Mutations in a nanobody directed at an Omnitrophota toxin

Target, a toxin from unclassified Candidatus Omnitrophota: MNNGSSSFVWNLDREKENIKKHRVDFITASKVFKDPKRKIYKDFRHNAKEHRLFCIGKVGGKILTVRFVYREGKIRIFGAGFWRKDVL

Starting nanobody, numbered sequentially along the chain: QVQLQESGGGLVQPGGSLRLSCAASGDTSLVISVGWYRQAPGHQRELVAVKNFRGSTYYTESVKGRFTISRDNARKMVYLQMNSLKPEDTAVYYCNAEALNYVRPRGADENYWGQGTQVTVSS

Folding the sequences together gives this model.
């Protein structure tokens, strides 16, 4: 089952799992796309199939990473979590 | 701001190997990818390899299987292992870091570059 706005879609069971694991719902995740300083780039691990992407930006003073694909003119969110500064 | 310093370039015979190093300093907390570019005389700077914050990598086709990008997060180091070098790999190699910018004015550079290190592969 999908739930989202006209620009965003997602699977509700994946959202429930994401909330449990990462404490971020996909409504909050979708707000990252309103950050004018957001960055979108490819996730090379999954480039052989759908072009999976990351959007990184701020929501409510926190930096989120949102995993998504473009599908049928919409943003399909399938994961989200908080930025971890020690990755580099 | 992020500062990058490359090292490890030099002269090598075809078939040889070199390992480039890039030391990062400054505030790296918002770096989302690191990479290596190269520029030969008379050519545009081209992407060689990139590693994003999730650990995924991309290599330009001409270096696949020969070059490996890696990093040491604790030491803030990025490496490019270059094996089976060919004369067409001759170029200045630049370390690059792309970062989120929440502080500087709109239109400011979100990419940081080192000064470059020369790699020469001569027959």
């Amino acid at each position: 089952m999908n739930n989202g706005s006209s620009s965003f879609v997602w699977n509700l069971d994946r959202e429930k799992e994401n909330i449990k694991k990462h404490r971020v719902d996909f409504i909050t995740a979708s707000k990252v796309f309103k950050d004018p300083k957001r960055k979108i780039y490819k996730d090379f691990r999954h480039n052989a199939k759908e072009h999976r992407l990351f959007c990184i930006g701020k929501v409510g003073g926190k930096i989120l990473t949102v995993r998504f694909v473009y599908r049928e003119g919409k943003i399909r969110i399938f994961g989200a979590g908080f930025w971890r500064k020690d990755v580099l | 701001q992020v500062q990058l310093q490359e090292s490890g370039g030099g002269l090598v015979q075809p078939g040889g190997s070199l390992r480039l190093s890039c030391a990062a300093s400054g505030d790296t907390s918002l770096v989302i990818s690191v990479g290596w570019y190269r520029q030969a005389p008379g050519h545009q700077r081209e992407l060689v390899a990139v590693k994003n914050f999730r650990g995924s990598t991309y290599y330009t086709e001409s270096v696949k299987g020969r070059f490996t990008i890696s990093r040491d997060n604790a030491r803030k180091m990025v490496y490019l292992q270059m094996n089976s070098l060919k004369p067409e790999d001759t170029a200045v190699y630049y370390c690059n870091a792309e970062a989120l910018n929440y502080v500087r004015p709109r239109g400011a550079d979100e990419n940081y570059w080192g000064q470059g290190t020369q790699v020469t592969v001569s027959s």

All structures and binding effects were computed rather than measured.

1. The first design carried L30G/Y58R/L100T. Binder L30 had grazed target I63 and W83, Y58 had rested on target F44, and L100 on target K39 and I56. The predicted interaction gained greatly over the starting nanobody, and this became the parent sequence. In a shifted pose, R58 stayed on target F44, while T100 kept target I56 and hydrogen-bonded to target Y41. That hydroxyl bond, unavailable to leucine, may have contributed.

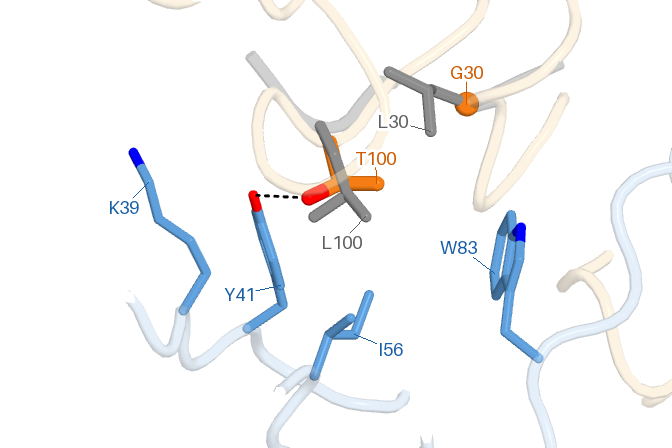
L100T and L30G near target K39, Y41, I56 and W83, with the old binder overlaid on the new pose (old side chains gray, new orange, target blue). Throughout, dashed lines are the polar contacts of just the one model drawn; a bond that most other predictions lack is treated as absent in the text.

2. In F53I/R106D, binder F53 had contacted target F54, T65, W83 and V87, and R106 had lain near the similarly charged target K39. Here the mutations lowered predicted binding. I53 retained only target W83 and V87, so lost packing may have outweighed any relief of repulsion.

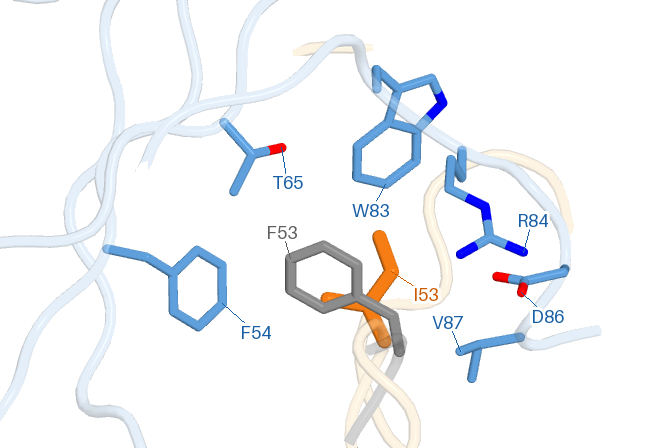
F53I beside target F54, T65, W83 and V87.

3. G30L/R54K/T100L changed binder G30, which skimmed target W83; R54, salt-bridged to target D43 beside target R67; and T100, bonded to target Y41. Taken together, the mutations appeared to disfavor modelled binding strongly. No reliable pose emerged, although leucine could not have preserved the threonine's hydrogen bond.

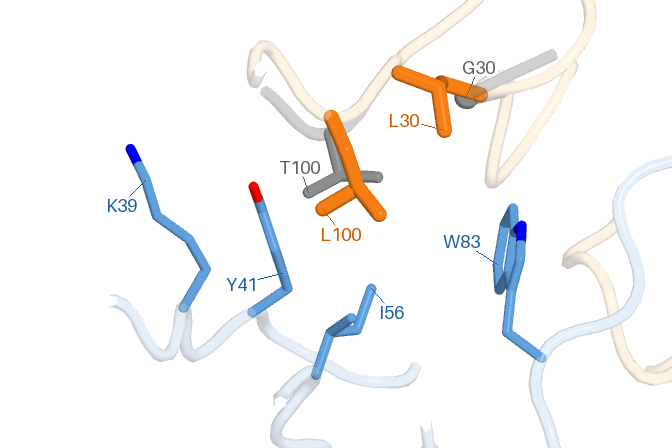
T100L and G30L on the parent's pose, with target K39, Y41, I56 and W83.

4. N101Y/V103R replaced binder N101, in light contact with target K39 and Y41, and V103, which lay against target W83. The variant was predicted to engage the target far less strongly than the parent sequence did. Its placement was uncertain; the larger side chains may have lacked room.

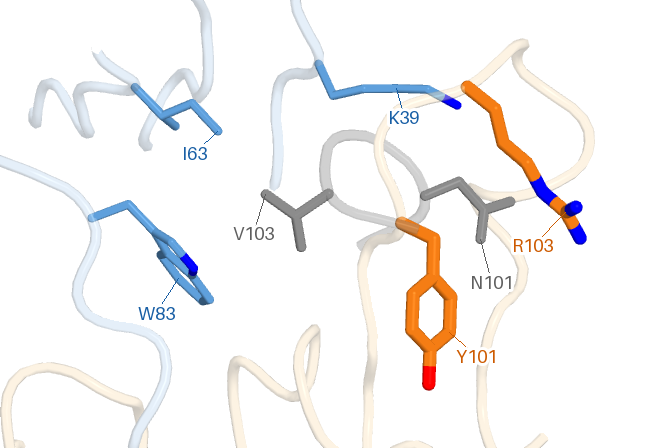
V103R and N101Y on the parent's pose, with target K39, I63 and W83.

5. Before S29T/I32L/R58I, binder S29 had no stable partner, I32 touched target Y41, F54 and W83, and R58 touched target F44. The computed interaction lost much strength against the parent sequence. I58 additionally reached target R45 and H46, but L32 lost target F54, suggesting that side-chain shape mattered at this aromatic patch.

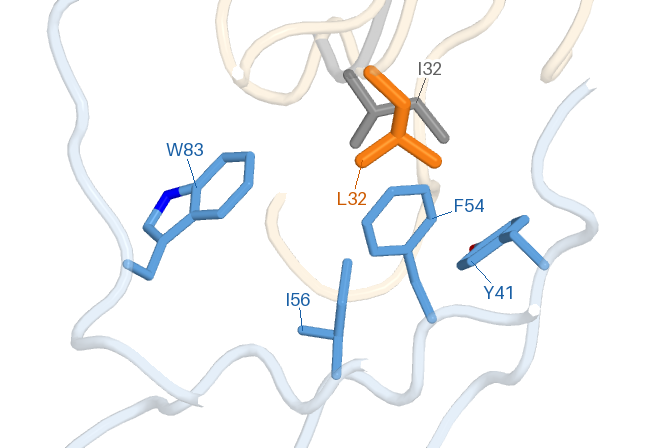
I32L among target Y41, F54, I56 and W83.

6. F53I/R54F altered binder F53, set against target F54, T65, W83 and V87, and R54, paired with target D43 near target R67. Here the mutations raised predicted binding and were carried forward. I53 kept all but target T65, while binder F54 covered target D43, F54, T65 and R67, and N52 bonded to the backbone of target D43. Since F53I had also appeared in the weaker design 2, the ring was the likelier contributor, exchanging mixed electrostatics for broader packing.

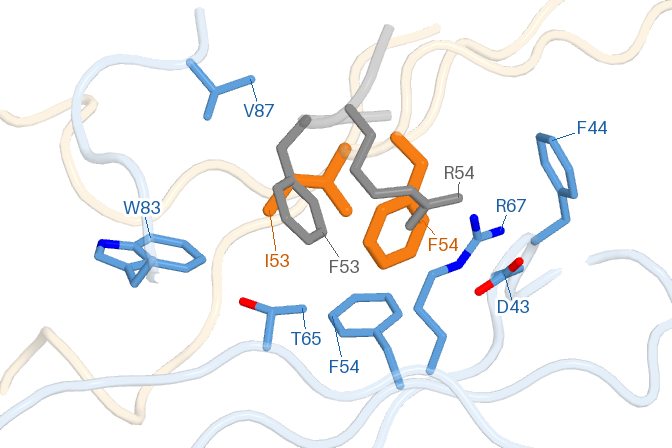
F53I and R54F with target D43, F54, T65, R67, W83 and V87.

7. I32V/F54I reduced the size of binder I32, which met target Y41, F54 and W83, and binder F54, which met target D43, F54, T65 and R67. As a pair, they appeared to disfavor computed binding heavily. V32 reached only target W83, and I54 lost target T65, probably leaving both sites underfilled.

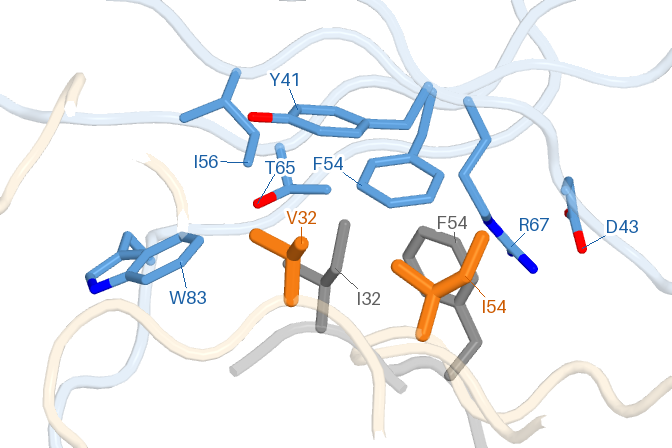
F54I and I32V with target Y41, D43, F54, T65, R67 and W83.

8. In I53D/E98F, binder I53 had touched target F54, W83 and V87, while E98 had formed a salt bridge with target R45 and a hydrogen bond with target H46. The modelled variant engaged the target far more weakly than the parent sequence did. It had no dependable pose, but placing a carboxylate among nonpolar groups was plausibly costly.

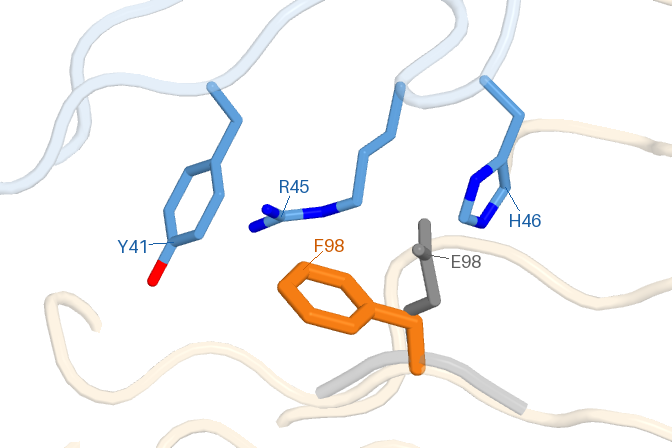
E98F on the parent's pose, with target Y41, R45 and H46.

9. E98Y/N111D replaced binder E98, the partner of target R45 and H46, and N111, which had no lasting contact. The predicted interaction gained strength, and both mutations entered the parent sequence. Y98 lay against target R45 while D111 took over the salt bridge; N101 and D109 gained hydrogen bonds to target K39 and Y41, respectively. Dividing packing and charge pairing between two residues may have suited the arginine.

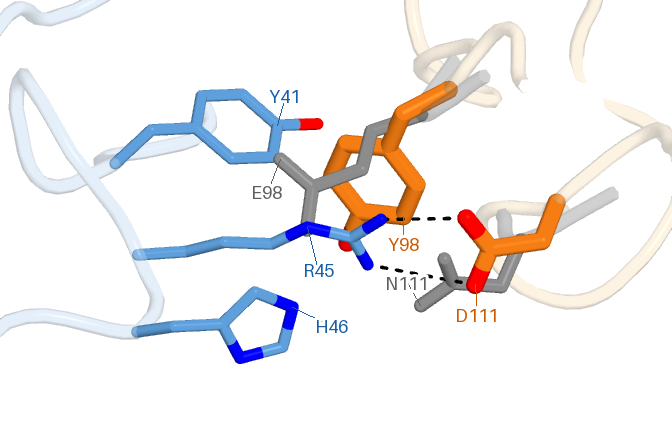
E98Y and N111D beside target Y41, R45 and H46.

10. S29T/Y98D/D109Y changed binder S29, which brushed target W83; Y98, on target R45; and D109, salt-bridged to target K39 and hydrogen-bonded to target Y41. Here the mutations sharply lowered predicted binding. New contacts could not be assigned, though losing the ring at 98 or the charge at 109 offered possible explanations.

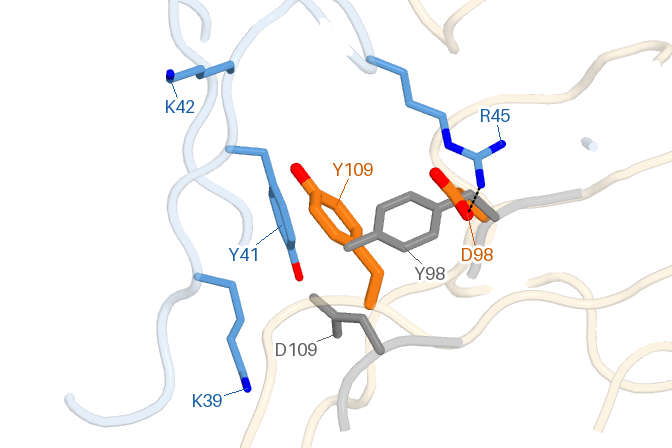
D109Y and Y98D with target K39, Y41, K42 and R45.

11. In F54L/R58F, binder F54 had spanned target D43, F54, T65 and R67, and R58 had leaned on target F44. Taken together, the mutations appeared highly unfavorable to modelled binding. The pose was too uncertain for contacts to explain the loss.

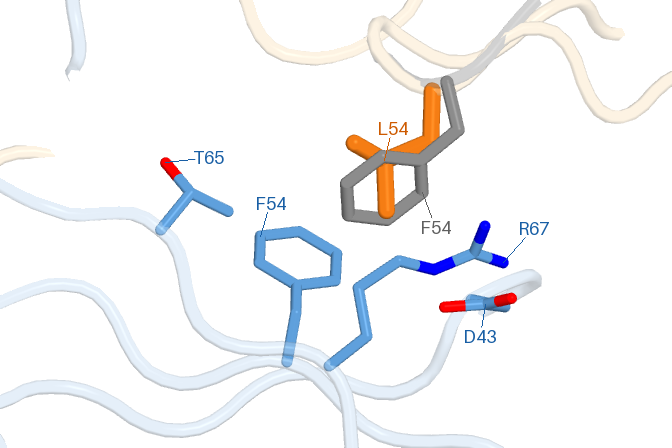
F54L on the parent's pose, with target D43, F54, T65 and R67.

12. T100L/D111S replaced binder T100, which met target Y41 and I56, and D111, paired with target R45. The variant was predicted to engage the target much less strongly than the parent sequence did. No trustworthy pose resulted, perhaps because a hydrogen bond and a salt bridge were removed at once.

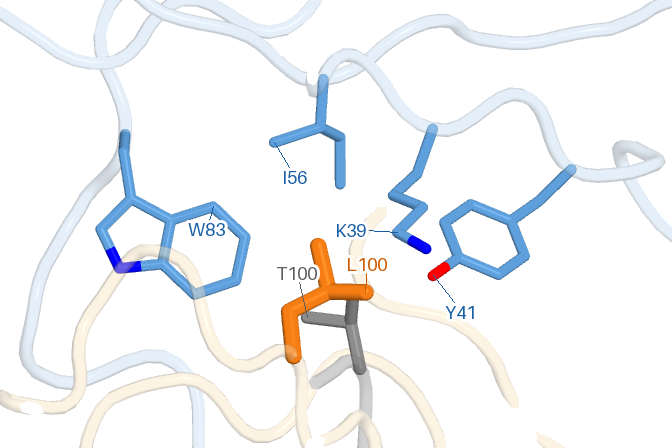
T100L near target K39, Y41, I56 and W83.

13. F54R/T57F/R58N altered binder F54, on the patch around target T65 and R67, along with T57 and R58, which respectively grazed and pressed against target F44. The computed interaction lost considerable strength against the parent sequence. R54 hydrogen-bonded to target H22 and T65, N58 bonded to the backbone of target F44, and F57 found no stable partner. The new bonds may not have repaid the lost ring and the proximity of R54 to positively charged target R84.

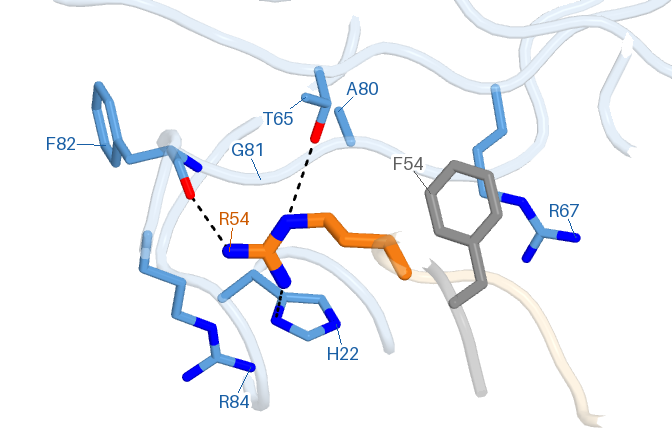
F54R among target H22, T65, R67, F82 and R84.

14. R58Y/T100L restored two starting residues where binder R58 had met target F44 and T100 had met target Y41 and I56. Here predicted binding fell steeply, and the pose was unresolved. Every return to L100 had accompanied a large loss, suggesting a role for the hydroxyl, although the mutation was never made alone.

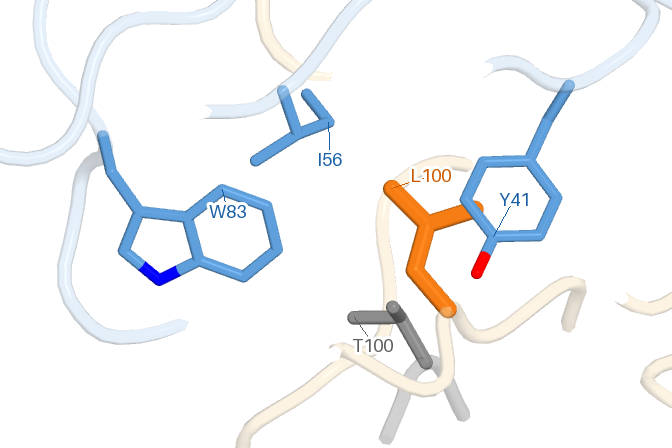
T100L beside target Y41, I56 and W83.

15. Y98F/T100E/D109V changed binder Y98, on target R45; T100, on target Y41 and I56; and D109, bonded to target K39 and Y41. As a set, they appeared to disfavor computed binding strongly. The binder could not be placed reliably; disruption of the polar contacts around target Y41 was one possible cause.

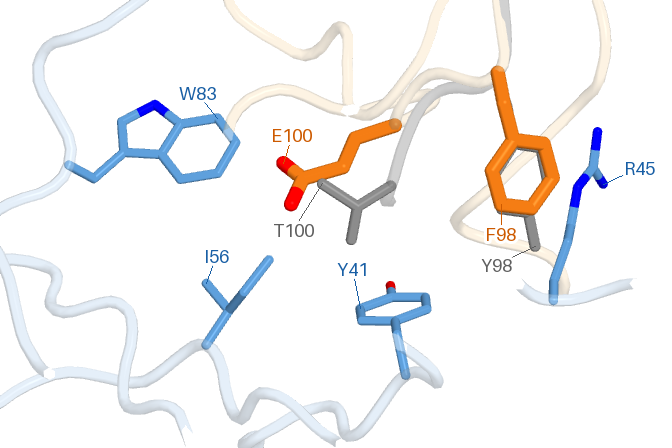
Y98F and T100E on the parent's pose, with target Y41, R45, I56 and W83.

16. In V31S/D109G, binder V31 had only skimmed target W83 and V87, whereas D109 had bonded to target K39 and Y41. The modelled variant engaged the target far less strongly than the parent sequence did. Its pose was doubtful, but glycine would have removed the carboxylate and may have loosened CDR3.

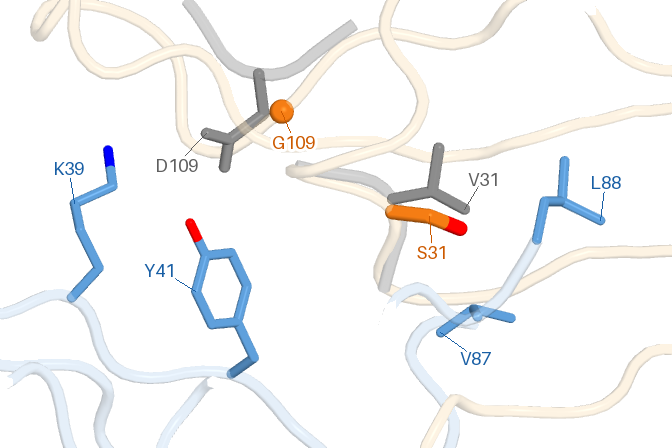
D109G and V31S on the parent's pose, with target K39, Y41, V87 and L88.

17. F54M/N96D replaced binder F54, against target D43, F54, T65 and R67, and N96, in marginal contact with target R45. The predicted interaction lost much of the parent sequence's strength. D96 formed a salt bridge with target R45, but M54 no longer packed against target D43; a flexible chain may have been a poor substitute for the ring.

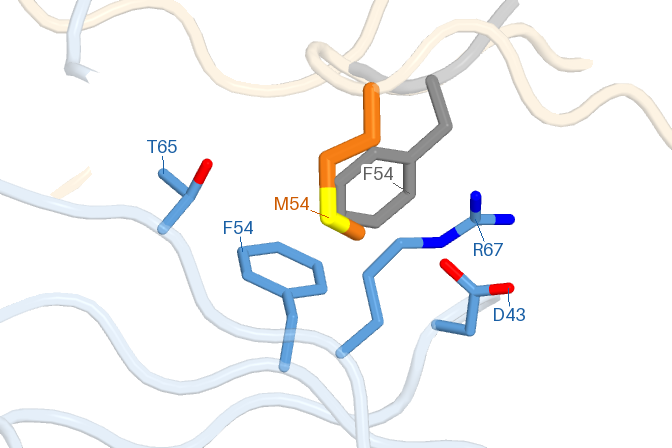
F54M with target D43, F54, T65 and R67.

Design 9 was the best overall, with predicted binding far above that of the starting nanobody. It carried L30G/F53I/R54F/Y58R/E98Y/L100T/N111D.

Final sequence: QVQLQESGGGLVQPGGSLRLSCAASGDTSGVISVGWYRQAPGHQRELVAVKNIFGSTRYTESVKGRFTISRDNARKMVYLQMNSLKPEDTAVYYCNAYATNYVRPRGADEDYWGQGTQVTVSS

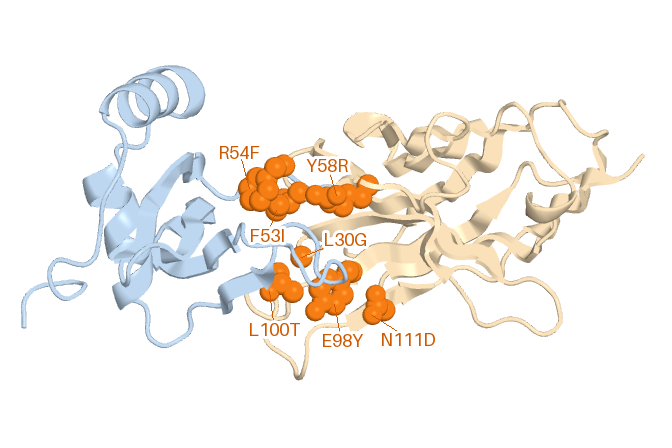
The final complex, with the target pale blue, the binder pale orange and the mutated side chains as orange spheres.

The predictions favored closely fitted nonpolar contacts from CDR1 and CDR2: isoleucines at binder positions 32 and 53 against target F54 and W83, and an aromatic ring at 54 across target D43, F54, T65 and R67. Binder V50, N52, S56 and R58 gathered around target F44.

In CDR3, they favored a small hydroxyl-bearing residue at 100 for target Y41, tyrosine at 98 against target R45, and carboxylates at 109 and 111 for target K39 and R45. Binder V103 rested on target W83, while Y102, never varied, hydrogen-bonded to target D35 and the backbone of target K58.

Disfavored designs included those that reshaped binder position 32, charged 53, replaced the ring at 54, enlarged 100, 101 or 103, or removed either carboxylate. Because mutations always came in groups, each positional preference remained an inference.